Side-chain changes in a nanobody against a Lacticaseibacillus DUF2922 protein

The target is a DUF2922 domain-containing protein from Lacticaseibacillus: MNNYVISLVYTNGANVKNTFRISGLTKEITEINALQALQQLPEIGGFVDATGEALFVNPIEADVTQTIKTIYKL

The starting binder is a nanobody, numbered sequentially along its chain: QVQLQESGGGLVQAGGSLRLSCAASGTGFKVIYMGWYRQAPGKERELVAGILDEGYINYADSVKSRFTISRDNAKNTVYLQMNSLKPEDTAVYYCAAFVLTLLLNFYWGQGTQVTVSS

The two are predicted to dock like this:
Amino acid sequence: MNNYVISLVYTNGANVKNTFRISGLTKEITEINALQALQQLPEIGGFVDATGEALFVNPIEADVTQTIKTIYKL
Amino acid sequence: QVQLQESGGGLVQAGGSLRLSCAASGTGFKVIYMGWYRQAPGKERELVAGILDEGYINYADSVKSRFTISRDNAKNTVYLQMNSLKPEDTAVYYCAAFVLTLLLNFYWGQGTQVTVSS
């Protein structure tokens, strides 16, 4: 089973890193779509810390991680 | 492809209540985020409430304690219960969803009008 995790990485207005993680993908998304998602997430708004500070302000990167599990049996 | 269908808008007197529904339909998709946004004439669209598939909920300050977002995961449906409505809540209310199919995309509903008379 091939699982992909997408991490959309940002800093807030105080240059603190915050990551929006999307798991459970069975197919790799394209670089273009990952970068589009990175740019679009801040526009939906409403993601704030406990003090009301926006979490996803400055886009940094989109990380795509694939986990591969290989099982050998007798 | 995913489609969003809003319902529940209408005309209501101040102090009244409405419940909005938004159902995501299609095949082979996972809803990551659903939210309600509103746009009054001459104003920018603003967040009202949002809910992540893992249960995190956020509200605009102007609607806290009056509006409640909830979801039915079996139906891929989000609800917005709007209580103690005020004339300033008058707007077109849009459902939005961040959805995974083969791609990560935002989808917007067509909007439903909410009008609160004084």

All structures and binding effects described here are computed, and none is measured.

Where does the binder variant with Tyr33Met and Leu104Val stand relative to the starting design in binding the target?

Prediction: About level with it. The changes replace an aromatic ring in the first binding loop, CDR1, and shorten a hydrophobic side chain in CDR3. Neither design has a reliable placement on the target, so contacts cannot explain the tie. The starting sequence remains the working design, on which the next variant is built.

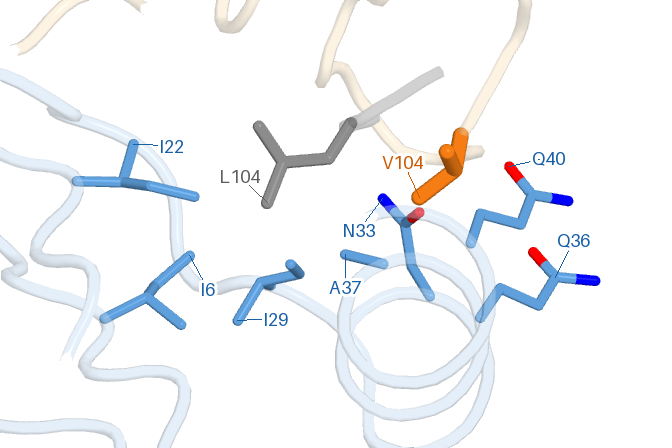
Leu104Val near target Asn33, Gln36, Ala37 and Gln40, with the old side chain gray, the new one orange and target residues blue. Only one of the repeated predictions is pictured each time, with dashes for its possible hydrogen bonds; a bond that most other predictions lack is treated as absent in the text.

What do Tyr33Lys and Phe106Trp do to the strength of the complex?

Prediction: They weaken it. Lysine puts a positive charge in place of the CDR1 ring, and tryptophan enlarges a ring in CDR3. The binding geometry is uncertain before and after, which leaves the cause open. Neither change is kept.

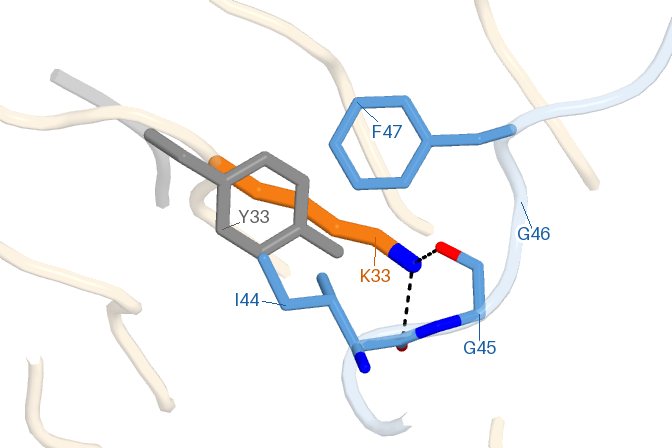
Tyr33Lys beside target Ile44, Gly45, Gly46 and Phe47.

Do Asp53Asn and Tyr56Arg impair binding to the target?

Prediction: No, binding stays about the same. Together they make CDR2 more positive, removing an acid and adding a base. A tie between two designs that cannot be placed reliably says little about what these positions tolerate. The working design is unchanged.

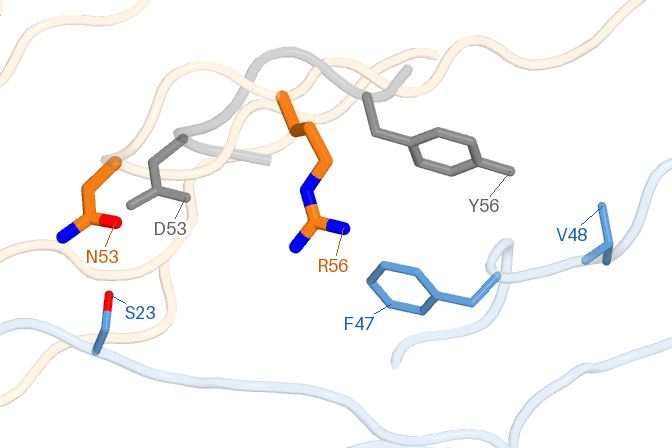
Tyr56Arg and Asp53Asn with target Ser23, Phe47 and Val48.

In which direction do Leu100Met and Leu104Trp shift affinity?

Prediction: Neither; affinity is likely about the same. CDR3 stays hydrophobic, becoming more flexible at one side chain and bulkier at the other. No dependable binding arrangement emerges, and both changes are set aside.

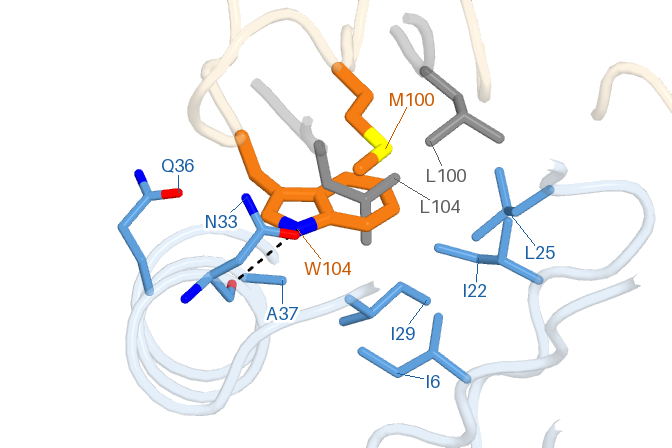
Leu104Trp and Leu100Met with target Ile22, Leu25, Ile29, Asn33 and Gln36.

Where does the variant with Lys30Val, Tyr33Pro and Phe106Pro stand against the working design?

Prediction: Behind it. CDR1 loses a charge, and CDR1 and CDR3 each exchange an aromatic residue for proline. Proline restricts the backbone and lacks an amide hydrogen, so it may distort the loops, though there are no trustworthy contacts to confirm this. The changes are dropped.

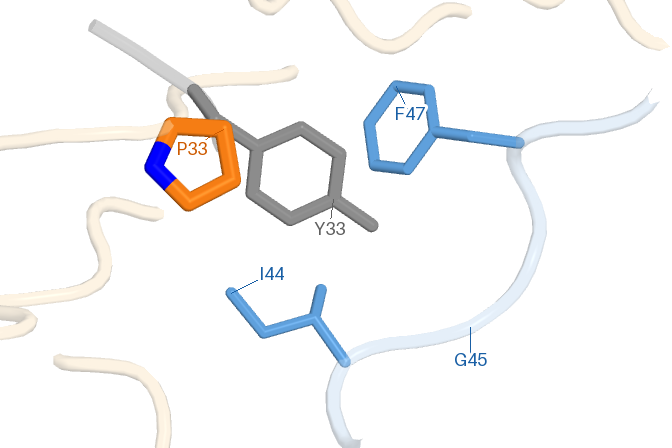
Tyr33Pro near target Ile44, Gly45 and Phe47.

What do Phe98Leu, Leu102Asp and Leu104Val do to the strength of the complex?

Prediction: They strengthen it greatly. The binder now takes a well-defined position, with these CDR3 residues along a target helix and the loop before it. Binder Leu98 rests against target Gln40. Binder Asp102 forms a salt bridge with target Lys27 and a backbone hydrogen bond to target Asn33. Binder Val104 fits against target Asn33, Gln36 and Ala37, with backbone hydrogen bonds to Gln36 and Gln40.

Plausibly the acid anchors the loop while the smaller side chains let its backbone approach the helix. No single change can take the credit, and Leu104Val brings no gain in its earlier pairing with Tyr33Met. All three enter the working design.

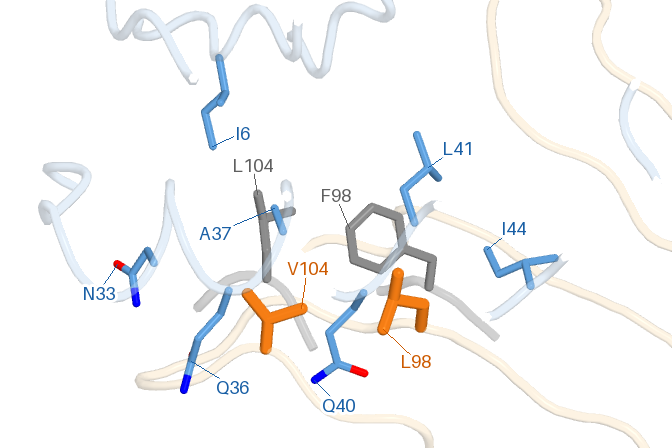
Leu104Val and Phe98Leu against target Asn33, Gln36, Ala37, Gln40 and Leu41.

Do Tyr33Gln, Tyr56Arg and Thr101Phe impair binding?

Prediction: Yes, severely. In the working design, binder Tyr33 lies against target Ile44 and Phe47, and binder Tyr56 against target Phe20, Phe47, Leu55 and Phe56. Binder Thr101 in CDR3 makes a backbone hydrogen bond to target Lys27. The variant has no reliable placement and is discarded. Glutamine and arginine probably cover this hydrophobic patch poorly, although the bulky phenylalanine may also contribute.

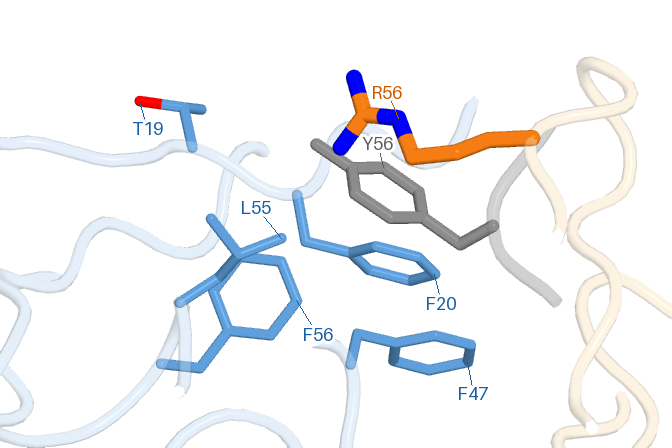
Tyr56Arg among target Thr19, Phe20, Phe47, Leu55 and Phe56.

Which way do Tyr33Ser and Thr101Gly move affinity?

Prediction: Downward; affinity likely drops sharply. The binder again loses its defined position. Serine is probably too short to replace the ring against target Ile44 and Phe47. Glycine could still make the backbone bond to target Lys27, but may loosen CDR3. The two effects cannot be separated, and neither change is retained.

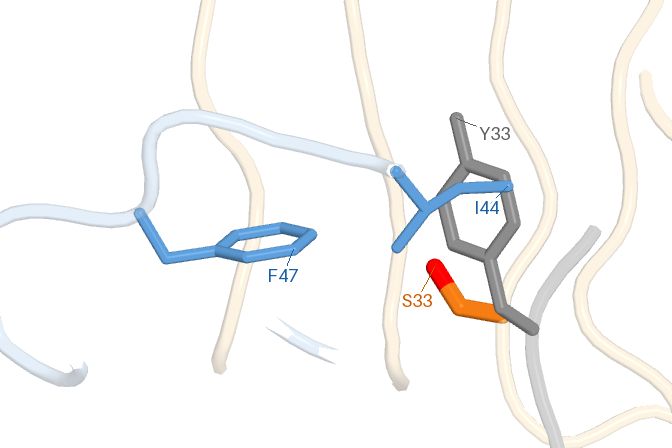
Tyr33Ser beside target Ile44 and Phe47.

How does the variant with Gly28Asp and Asn58Ser compare with the working design?

Prediction: It comes out ahead. In CDR1, binder Gly28 has no consistent contact, whereas Asp28 just grazes target Lys27, perhaps adding some charge attraction. In CDR2, binder Asn58 hydrogen-bonds to the backbone of target Gly45. The shorter Ser58 bonds to that of target Gly46 instead and still lies against Gly46 and Phe47. Either change could account for the gain, and both are carried forward.

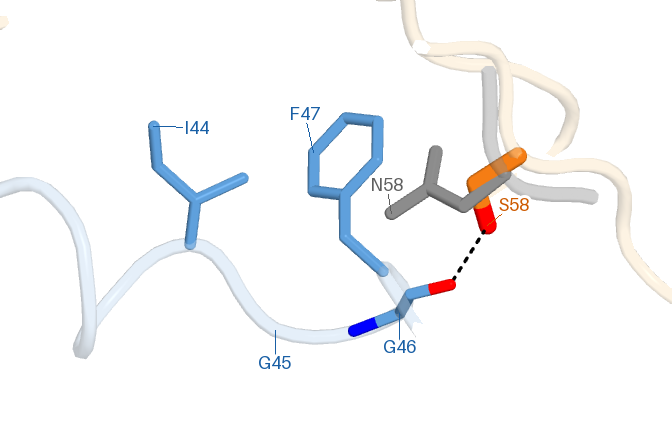
Asn58Ser alongside target Ile44, Gly45, Gly46 and Phe47.

What effect do Lys30Thr and Tyr56Arg have on the strength of the complex?

Prediction: They weaken it greatly. Binder Lys30 in CDR1 stretches across target Ile22 and Leu25 and hydrogen-bonds to the backbone of Ser23; threonine keeps only the Leu25 contact. Binder Arg56 bonds to the backbone of target Thr19 but gives up the tyrosine's packing with Phe20, Phe47 and Leu55. Binder Leu52 also parts from target Leu41. One new hydrogen bond apparently cannot repay so much lost hydrophobic contact, and the working design stands.

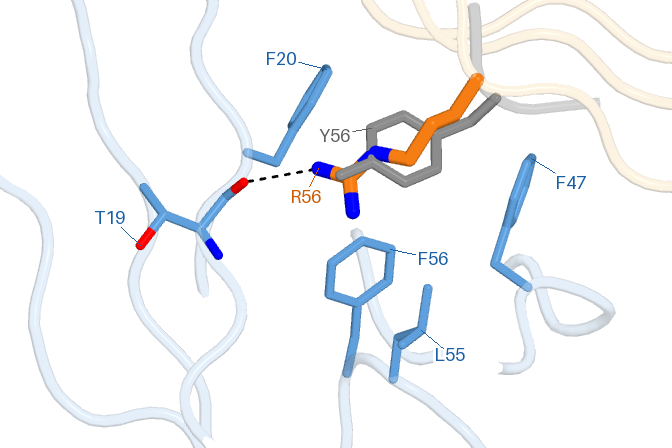
Tyr56Arg with target Thr19, Phe20, Phe47 and Leu55.

Do Glu54Asp and Val99Ile impair binding to the target?

Prediction: No, they improve it. Binder Glu54 in CDR2 only brushes target Arg21, while the shorter Asp54 hydrogen-bonds to that residue's backbone. Binder position 99 in CDR3 makes no lasting contact as either valine or isoleucine, so any contribution from it is probably indirect.

Contacts also shift elsewhere. In the binder's framework, Tyr37 gains a hydrogen bond to the backbone of target Ile44, and Leu47 meets target Gly46 and Phe47. Binder Leu52 loses contact with target Leu41 and Phe56, and binder Ser58 loses its bond to target Gly46. The gain may reflect this resettling as well as the bond to Arg21. Both changes join the working design.

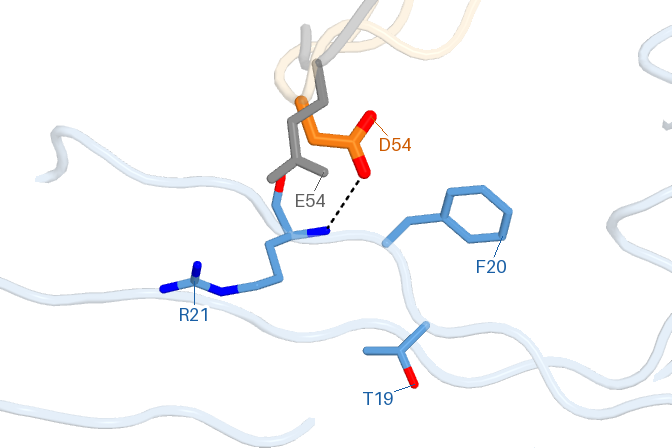
Glu54Asp next to target Thr19, Phe20 and Arg21.

In which direction do Ile51Tyr and Asn105Tyr shift affinity?

Prediction: Downward; affinity likely falls. Before and after, binder position 51 in CDR2 has only marginal contact with target Phe47, as does binder position 105 in CDR3 with target Gln40. Binder Phe106, meanwhile, loses its packing against Gln40. The larger rings may disturb their neighbours without adding useful contact themselves. Neither is kept.

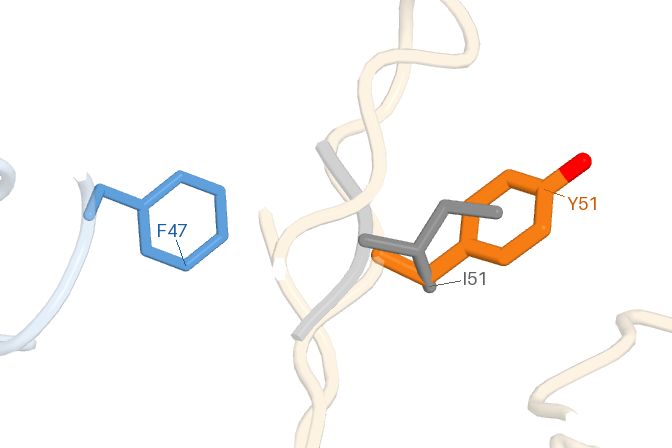
Ile51Tyr near target Phe47.

Where does the variant with Ser58Ile, Leu98Thr and Val104Leu stand relative to the working design?

Prediction: Far behind it. The variant cannot be placed with confidence, so the explanation rests on the old contacts. Binder Ser58 touches target Phe47 and at this stage bonds to the backbone of Val48, and isoleucine has no hydroxyl to offer. Threonine is shorter and more polar than binder Leu98, which sits against target Gln40 and Leu41. Restoring binder Leu104 may crowd the target helix around Gln36 and Ala37. Any of these could matter, and all three are dropped.

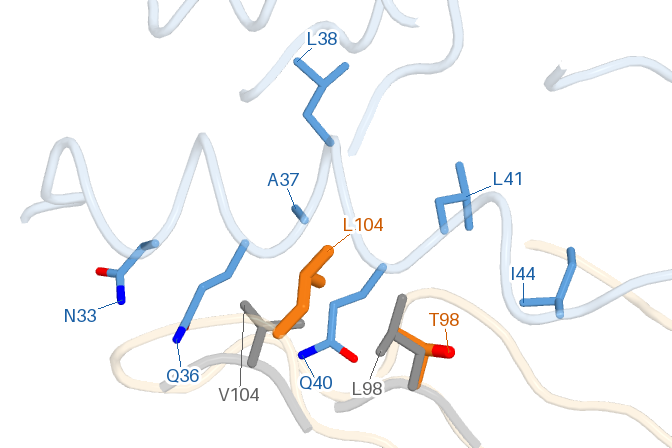
Val104Leu and Leu98Thr, laid onto the earlier design's pose, with target Asn33, Gln36, Ala37, Gln40 and Leu41.

What do Lys30Thr and Asp53Asn do to the strength of the complex?

Prediction: They weaken it. Binder Thr30 again keeps target Leu25 but loses Ile22 and the bond to Ser23. Binder Asn53 preserves the aspartate's packing against target Ile22 and its bond to the Ser23 backbone. Elsewhere, binder Ser58 switches its bond from target Val48 to Gly46, and binder Phe106 leaves target Gln40. The contacts point toward the missing lysine, although losing the aspartate's charge may also count. The working design is unchanged.

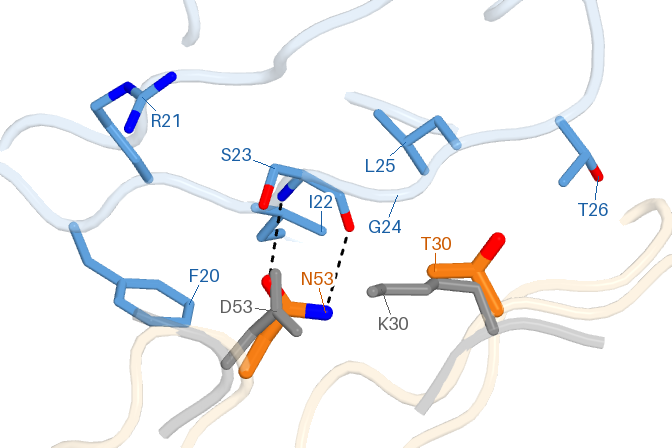
Lys30Thr and Asp53Asn around target Ile22, Ser23 and Leu25.

Do Lys30Thr, Ile51Tyr and Asp53Asn together impair binding?

Prediction: Yes, by a large margin. Binder Thr30 retains only target Leu25, and binder Tyr51, like the isoleucine, scarcely reaches target Phe47. Binder Asn53 still meets target Ile22 but loses the Ser23 bond, and binder Asp54 loses its bond to target Arg21. New contacts from binder Leu52 to target Leu41 and binder Leu100 to target Lys27 apparently do not compensate. Only Ile51Tyr distinguishes this variant from the previous one, suggesting that its bulk here pulls CDR2 away from the target backbone. The changes are discarded.

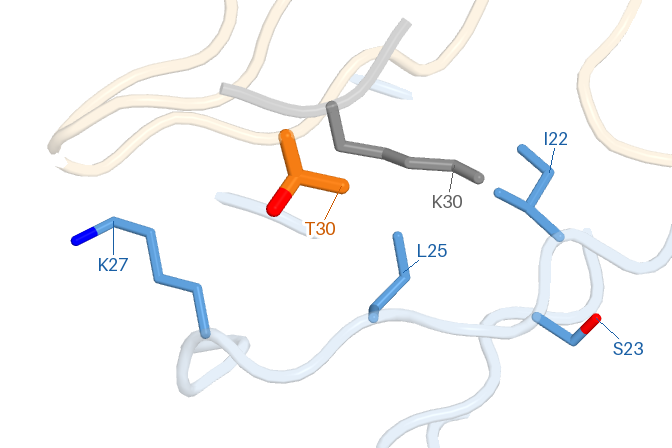
Lys30Thr with target Ile22, Ser23, Leu25 and Lys27.

Which way do Tyr33Arg and Leu52Ala move affinity?

Prediction: Downward; affinity likely drops steeply. Binder Tyr33 covers target Ile44 and Phe47, and binder Leu52 in CDR2 covers target Phe20 and Phe47. With a charged side chain at one position and only a methyl group at the other, no dependable placement remains. Both changes probably strip packing from the same hydrophobic patch, and neither is kept.

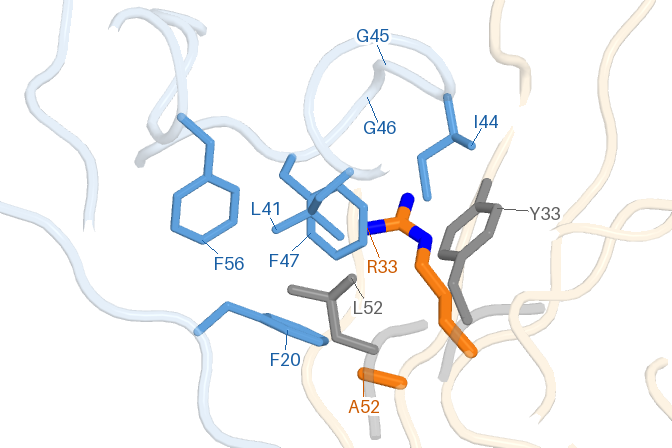
Tyr33Arg and Leu52Ala with target Phe20, Leu41, Ile44, Phe47 and Phe56.

The best design overall carries Gly28Asp, Glu54Asp, Asn58Ser, Phe98Leu, Val99Ile, Leu102Asp and Leu104Val. It has a confidently modelled interface and is predicted to bind far better than the starting design.

Its sequence is: QVQLQESGGGLVQAGGSLRLSCAASGTDFKVIYMGWYRQAPGKERELVAGILDDGYISYADSVKSRFTISRDNAKNTVYLQMNSLKPEDTAVYYCAALILTDLVNFYWGQGTQVTVSS

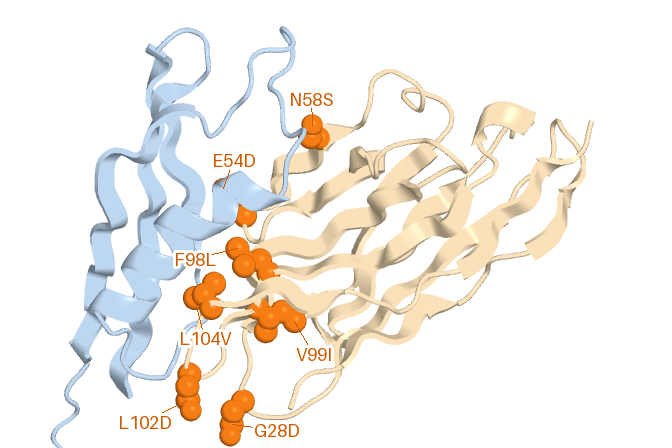
The whole final complex, with the target pale blue, the binder pale orange and side chains that differ from the start as orange spheres.

The predictions favor a binder that covers the target's hydrophobic patch of Phe20, Ile44, Phe47 and Leu55 with aromatic and aliphatic side chains. Binder Tyr33, Leu52 and Tyr56 do this, supported by framework Tyr37 and Leu47. Along the target helix, they favor moderately sized hydrophobic residues, binder Leu98 and Val104, together with the ring of Phe106 and an acid at binder position 102 facing target Lys27.

Where the target offers its backbone, the predictions favor polar side chains of suitable reach: the long binder Lys30 and short Asp53 at target Ser23, binder Asp54 at target Arg21, and binder Ser58 at the target loop around Val48.

They disfavor variants that put charged or small residues over the hydrophobic patch, shorten binder Lys30, or add bulk at binder position 51. Because the changes come in groups, these preferences are firmer for combinations than for any single residue.